# Side-chain changes in a nanobody against a Shewanella SOS regulon protein

The target was the Shewanella protein annotated as "DNA damage-inducible gene in SOS regulon, dependent on cyclic AMP and H-NS", or one domain of it.

Target sequence: MAVITQFVVVRDGVEKMTFTSKKEADAYDKMLDIADSLIPFIDNAECGLDEATTEKLAFYFATHKDDLSSLLKGTSPNVATAPVKKAARKAAEND

Starting nanobody: QVQLQESGGGLVQPGGSLRLSCAASGSISGIISMGWYRQDPGKGRELVALINPYDMTIYAGSVKGRFTISRDNAKNTVYLEMSSLKPEDTAVYYCNAVKILEDGGQEQFWGQGTQVTVSS

This is the structural model for those sequences.
């Protein structure tokens, strides 16, 4: 209880985030790999975005990758599991 | 198992200000994003603002320059400072948190919502 173990995700010598679980840290590190891969993918669209905007988009997509994946498959994103007054078709009885 | 508790909603005149708060509790390790969405009756939720652990912020275009999101890490609380409020900002505002799971998946958590009404 008095000893705390921390796992720090580091990119290019910069500490990005600290976790108390190695598996959470590893998962976050993989998410950052996804964001890194999205940057050149977004750049290929040639929308004239500056670097900061491209990085924001990449990180947003990675942070919401499950919803993005649903959209790409033509299914509704799991944002519909939120309490939505009208548009959601999800039953309210899920745990 | 994350619980989100919103507060600070209410009735305000156009041009007024409100400050929303969202306190996170429970299994909060692994939260990688928090923010607010809002919902008009009969429509889906739209993003208002997000903040991540690097203090990177994202705002909807309709609120940029008027709303400010911030985080108090010691309290696990996120704030939305809303100024220059317009009738169009009238909505139920929901706090959202995204948690990264150990298997690489993501789970979202939502508060109950707080009503913001802007009218004369």
């Amino acid at each position: 209880m008095a000893v705390i173990t921390q796992f720090v995700v580091v990119r290019d010598g910069v500490e990005k985030m600290t976790f108390t679980s190695k598996k959470e840290a590893d998962a976050y590190d993989k998410m950052l790999d996804i964001a890194d891969s999205l940057i050149p993918f977004i750049d290929n669209a040639e929308c004239g975005l500056d670097e900061a905007t491209t990085e924001k988009l990449a990180f947003y997509f990675a942070t919401h990758k499950d919803d993005l994946s649903s959209l790409l498959k033509g299914t509704s994103p799991n944002v519909a599991t939120a309490p939505v007054k009208k548009a959601a078709r999800k039953a309210a009885e899920n745990d | 198992q994350v619980q989100l508790q919103e507060s600070g909603g209410g009735l305000v005149q156009p041009g007024g200000s409100l400050r929303l708060s969202c306190a996170a509790s429970g299994s909060i390790s692994g939260i990688i994003s928090m923010g607010w969405y809002r919902q008009d009756p009969g429509k889906g939720r739209e993003l208002v603002a997000l903040i991540n652990p690097y203090d990177m912020t994202i705002y909807a275009g309709s609120v940029k320059g008027r709303f400010t999101i911030s985080r108090d890490n010691a309290k696990n609380t996120v704030y939305l400072e809303m100024s220059s409020l317009k009738p169009e900002d009238t909505a139920v505002y929901y706090c959202n948190a995204v948690k990264i799971l150990e298997d690489g998946g993501q789970e979202q958590f939502w508060g109950q919502g707080t009503q913001v009404t802007v009218s004369s």

The starting design met a largely helical surface with all three binding loops. I32 of CDR1 and I100 of CDR3 lay against target Y28 and M31, while CDR2 covered target K56, F59 and Y60. Further along CDR3, Q106 hydrogen-bonded to the target backbone around A62 to D66. Residues are numbered sequentially along each chain, without an antibody numbering scheme.

All structures and shifts in binding were computed, and none was checked by experiment.

1. G30Y, in CDR1, was predicted to destabilize the complex. The glycine had only grazed target F19 and E24, and the mutant could not be placed reliably. There may have been too little room for a ring, or the loop may have needed glycine's flexibility.

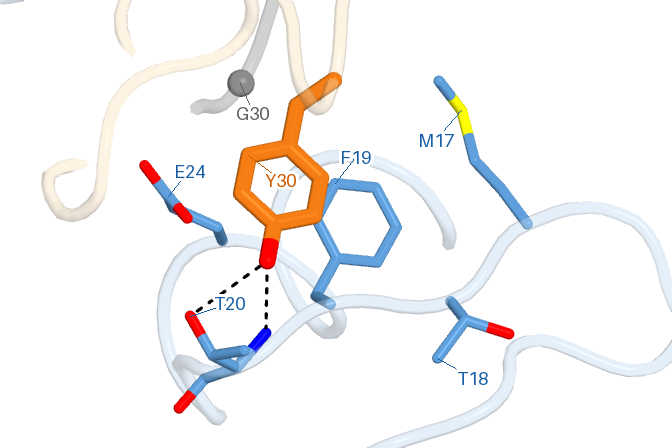
G30Y near target F19 and E24, with the old residue in gray, the new in orange and target residues in blue. Only one of the repeated predictions is pictured each time, with dashes for its possible hydrogen bonds; the description keeps to bonds found in a majority of the models.

2. S29G, also in CDR1, made no appreciable difference in silico, and the parent sequence was retained. Removing the hydroxyl removed a hydrogen bond to target E24, which suggested that this bond contributed little.

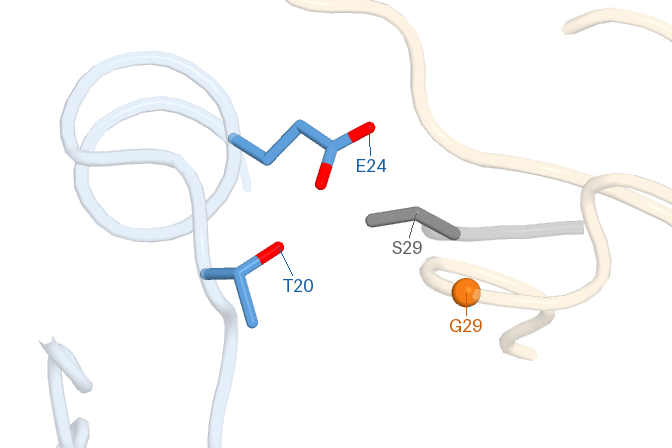
S29G beside target T20 and E24.

3. L50Y + L101I gave a predicted loss. In CDR2, L50 had rested on target Y60, while L101 in CDR3 had scarcely reached target A27. Without a dependable model of the mutant, the loss could not be traced to either change.

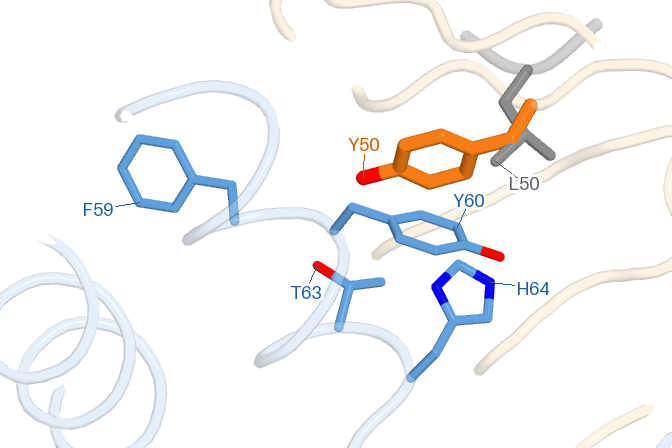
L50Y with target F59, Y60, T63 and H64.

4. E102V, in CDR3, was expected to hurt binding. The glutamate had hydrogen-bonded to target S21 and lain against K23, although close to the like charge of target E24. The mutant's pose was uncertain, but losing the polar contact plausibly outweighed any relief from repulsion.

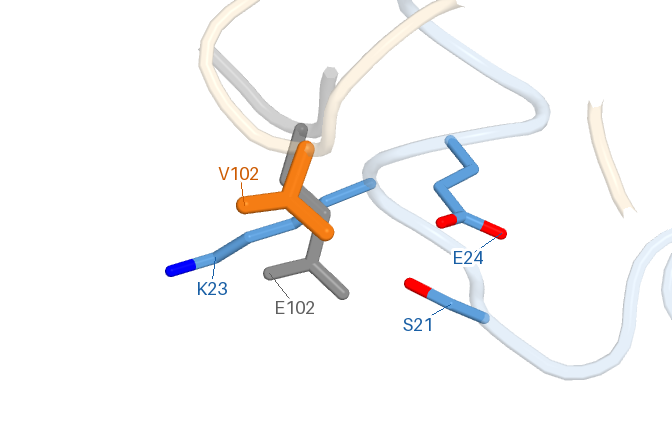
E102V beside target S21, K23 and E24.

5. Y54I + I100A underperformed in silico. Y54 of CDR2 had touched target K16 and hydrogen-bonded to Y28, and binder I100 had covered target A27, Y28 and M31. Both replacements were smaller and probably gave up contact, but no reliable structure emerged and their effects were not separated.

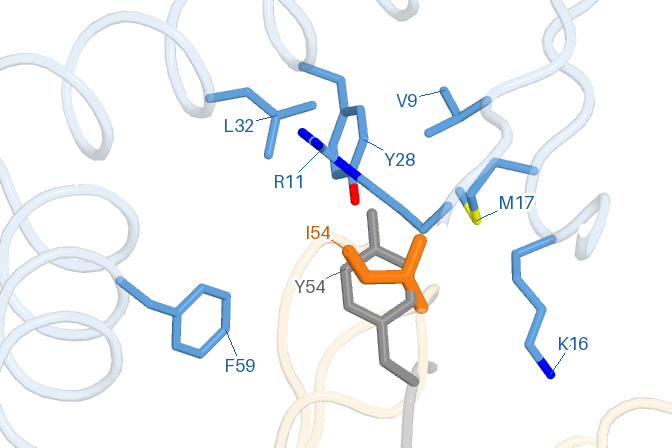
Y54I among target K16, M17, Y28 and F59.

6. G105S + Q108H, both in CDR3, produced a predicted gain and became the parent sequence. Serine, like glycine, only brushed target K65 and D66. Histidine preserved the hydrogen bond to target D67 and added packing against V79, while binder S29 gained a hydrogen bond to target T20. The ring's extra contact was a plausible cause, although neither change was tested alone.

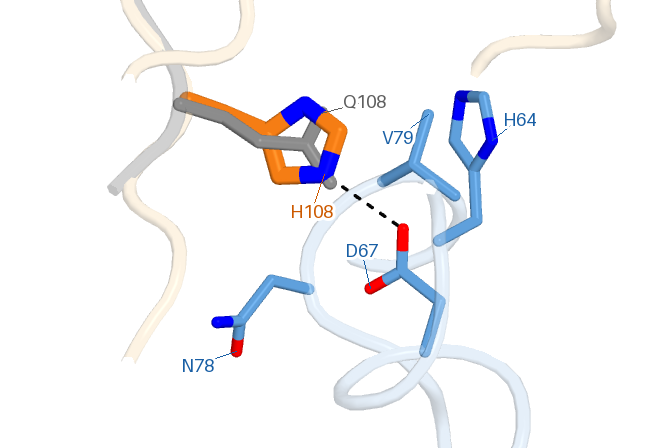
Q108H with target H64, D67, N78 and V79.

7. I32N, in CDR1, was predicted to destabilize the complex. Isoleucine had nestled against target M17, Y28 and T63. Asparagine hydrogen-bonded to the last two and reached target F59, but left M17. Burying an amide means stripping away its water, a cost the new bonds apparently did not repay.

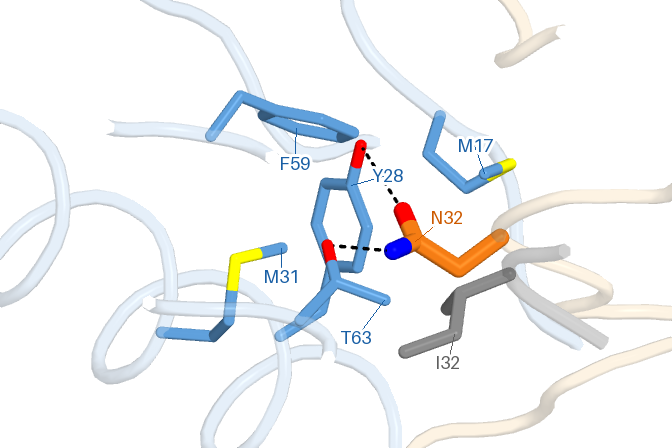
I32N among target M17, Y28, F59 and T63.

8. I100G + S105E, in CDR3, brought a large predicted loss. The mutant's placement was unresolved. Glycine removed the side chain that had covered target A27, Y28 and M31, and glutamate introduced negative charge at a position near target K65 and D66. Lost packing, repulsion from that aspartate, or both could have been responsible.

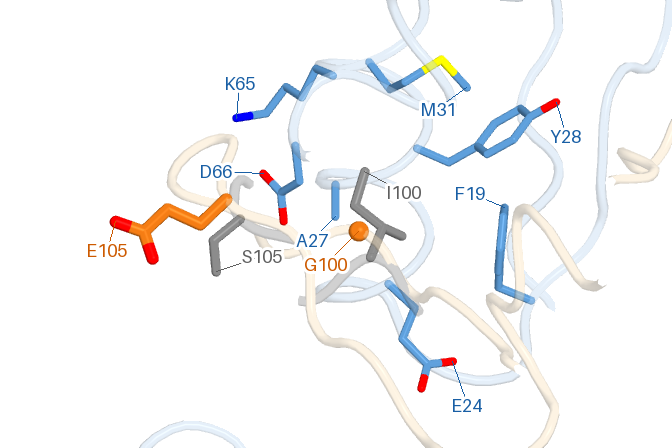
I100G + S105E with target A27, Y28, M31, K65 and D66.

9. I32S + Q106D underperformed severely in silico. No trustworthy pose was obtained. Serine offered little to replace isoleucine against target M17, Y28 and T63. Aspartate was shorter than glutamine and lacked its ability to donate side-chain hydrogen bonds to the target backbone. Either defect might have dominated.

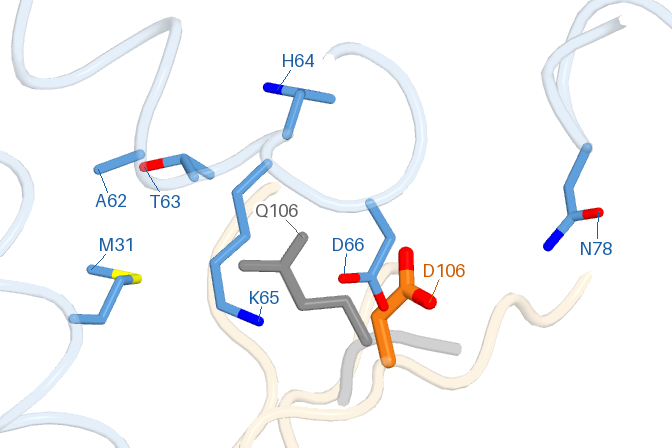
Q106D, overlaid on the parent sequence's pose, near target A62, K65 and D66.

10. S33D + L50Y, in CDR1 and CDR2, left predicted binding about level and was not carried forward. Both original residues had made only marginal contact. Aspartate now met target T63, and tyrosine lay against target Y60 and H64, hydrogen-bonding to the latter. The additional contacts brought no net benefit, though opposing effects could have cancelled.

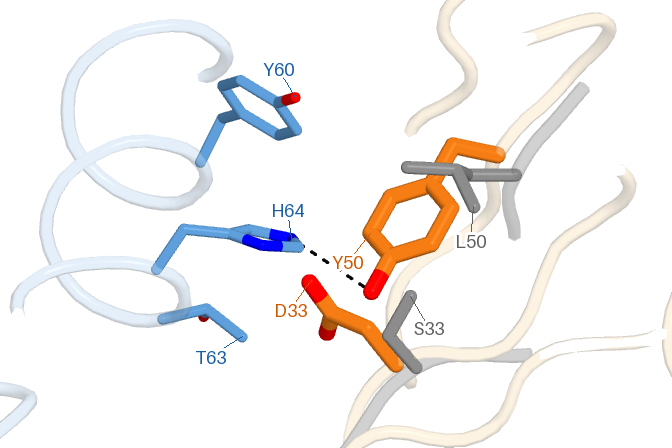
S33D + L50Y facing target Y60, T63 and H64.

11. E102R, a charge reversal in CDR3, was expected to hurt. Arginine lay along target K23 and E24 but lost the hydrogen bond to S21. Together with the valine mutant, this suggested that accepting that bond beside a lysine mattered more than avoiding the nearby acid.

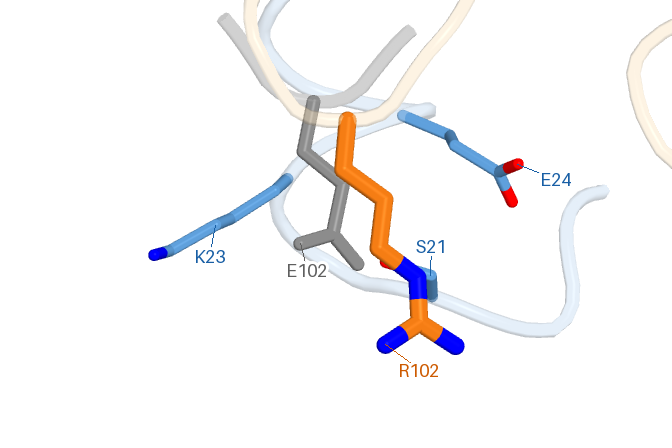
E102R beside target S21, K23 and E24.

12. H108M, in CDR3, resulted in a predicted loss. Methionine kept the contact with target V79 but gave up the hydrogen bond to D67. Since both glutamine and histidine had made that bond, the position appeared to need a polar partner for the aspartate.

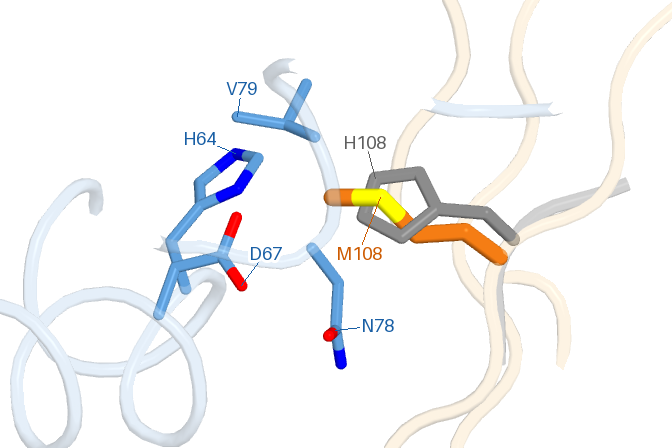
H108M near target D67 and V79.

13. Y54R, in CDR2, outperformed the parent sequence in silico and replaced it. Arginine stayed against target F59, but lost tyrosine's hydrogen bonds to target Y28 and the K16 backbone, and approached that lysine's positive charge. Binder Q106 gained packing against target H64 and D66, yet the contacts at the changed position did not explain the improvement.

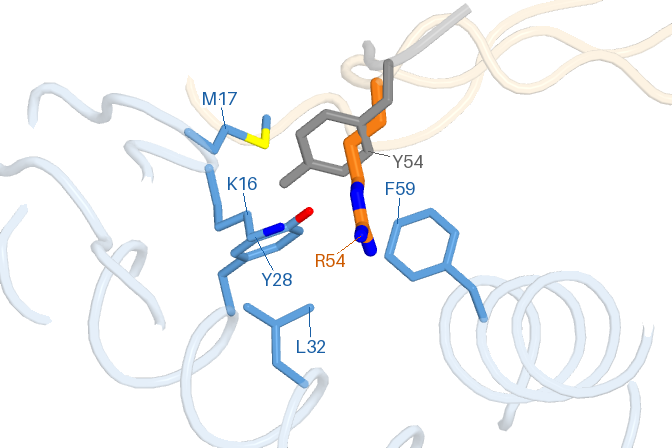
Y54R with target K16, Y28 and F59.

14. S105G + Q106N, in CDR3, was predicted to destabilize the complex. Position 105 remained peripheral. Asparagine retained bonds to the backbone of target K65 and D66, but lost the bond to A62 and the packing against H64 and K65. An amide one methylene shorter probably lacked the reach, although the return to glycine may also have contributed.

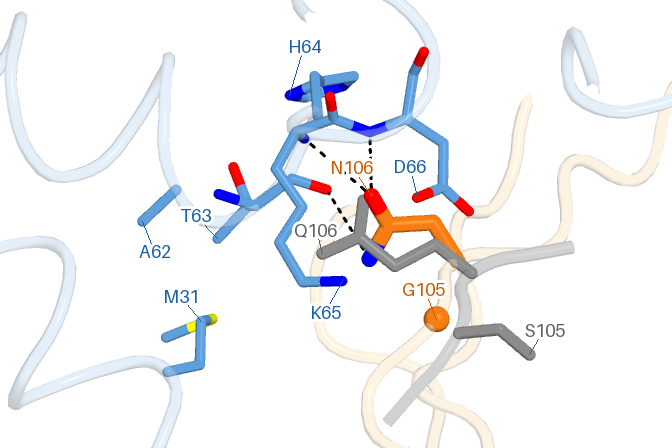
S105G + Q106N along target A62 to D66.

15. Q106E caused a large predicted loss. Glutamate formed a salt bridge with target K65, but lost the bond to the A62 backbone and sat near the negative charge of target D66. Because the two side chains are nearly the same shape, the result pointed to a need for a neutral hydrogen-bond donor.

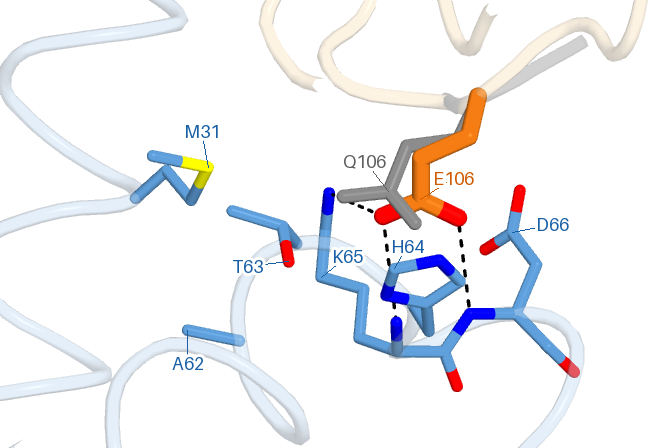
Q106E with target A62, K65 and D66.

16. S33H, in CDR1, underperformed in silico. Serine had just skimmed target H64, whereas histidine pressed against it and T63, hydrogen-bonding to both. Meanwhile, binder Q106 lost contacts with target H64 and D66, so the larger residue may have disturbed a more valuable neighbor.

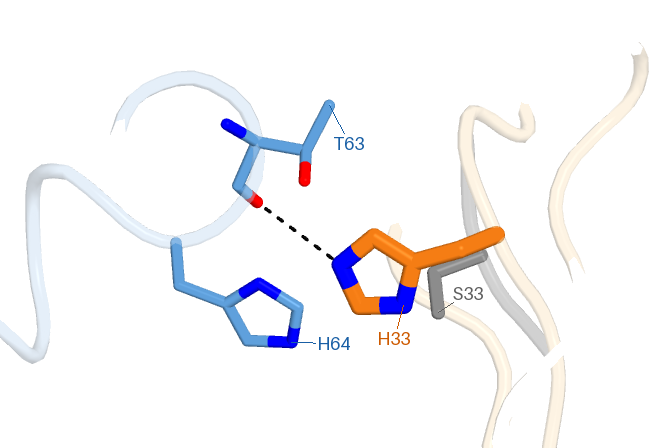
S33H facing target T63 and H64.

17. M56W, in CDR2, was predicted to stabilize the complex and entered the parent sequence. Methionine had covered target K56 and F59, and tryptophan extended this coverage to E55. Binder P53 also gained contact with target F59, although I32 slipped away from target M17. The broad indole ring presumably suited the exposed face of the helix.

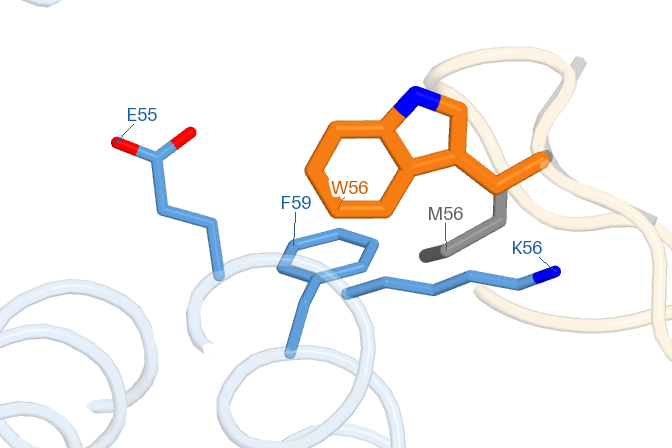
M56W against target E55, K56 and F59.

18. P53M, also in CDR2, was expected to hurt binding. Proline had touched both target M17 and F59, whereas methionine reached only the first. Proline's rigid ring may also have helped to hold the loop in shape.

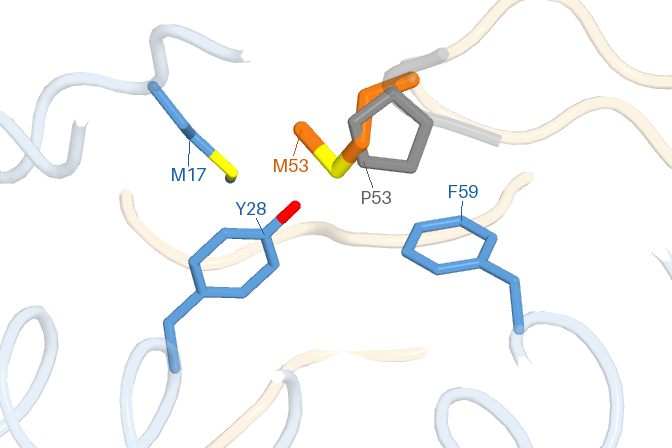
P53M near target M17, Y28 and F59.

19. S33L, in CDR1, underperformed by a wide margin in silico. Leucine made only glancing contact with target F59, T63 and H64. Despite some gains elsewhere, binder P53 and R54 lost target F59, and Q106 lost target H64. As with histidine, added bulk seemed to unsettle the surrounding interface.

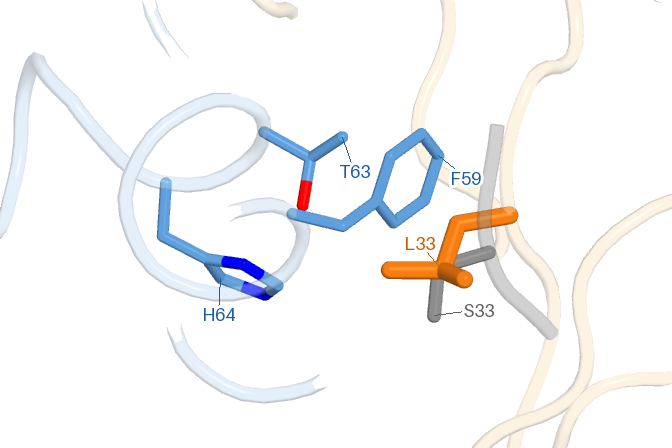
S33L beside target F59, T63 and H64.

The best design was mutant 17, which carried Y54R + M56W + G105S + Q108H and far outperformed the start in silico. Its interface was modelled with confidence and included salt bridges from binder R54 to target E15 and from binder K99 to target E24. The first offered a possible reason for arginine's benefit, although it had not been seen when that change was made.

Final sequence: QVQLQESGGGLVQPGGSLRLSCAASGSISGIISMGWYRQDPGKGRELVALINPRDWTIYAGSVKGRFTISRDNAKNTVYLEMSSLKPEDTAVYYCNAVKILEDGSQEHFWGQGTQVTVSS

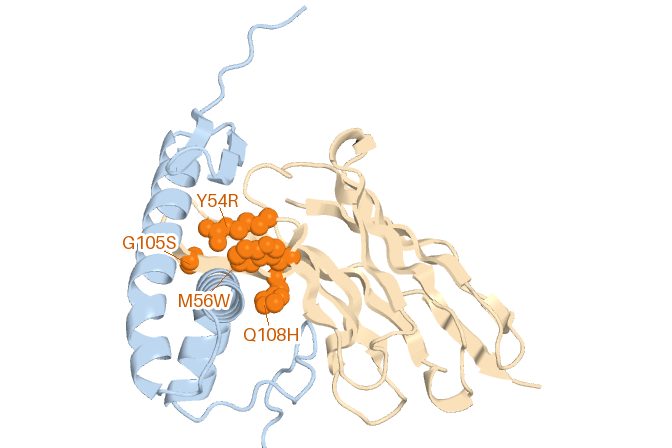
The final complex, with the target in pale blue, the binder in pale orange and side chains that differ from the start as orange spheres.

The predictions favored a binder that combined hydrophobic packing with well-placed polar groups. Nonpolar I32 and I100 covered target A27, Y28, M31 and T63, while proline at 53, arginine at 54 and a large aromatic at 56 gathered around target F59. In CDR3, the preferred residues were glutamate at 102 for target S21, glutamine at 106 for the target backbone from A62 to D66, and a hydrogen-bonding residue such as histidine at 108 for target D67.

The predictions argued against an acid at binder position 106, a polar residue at 32, and bulk at 30 or 33. Shortening I100 or Q106 also looked unfavorable, though only paired changes tested this. Extra hydrogen bonds or salt bridges were not expected to help when they came at the expense of the nonpolar patch or of Q106's hold on the target backbone.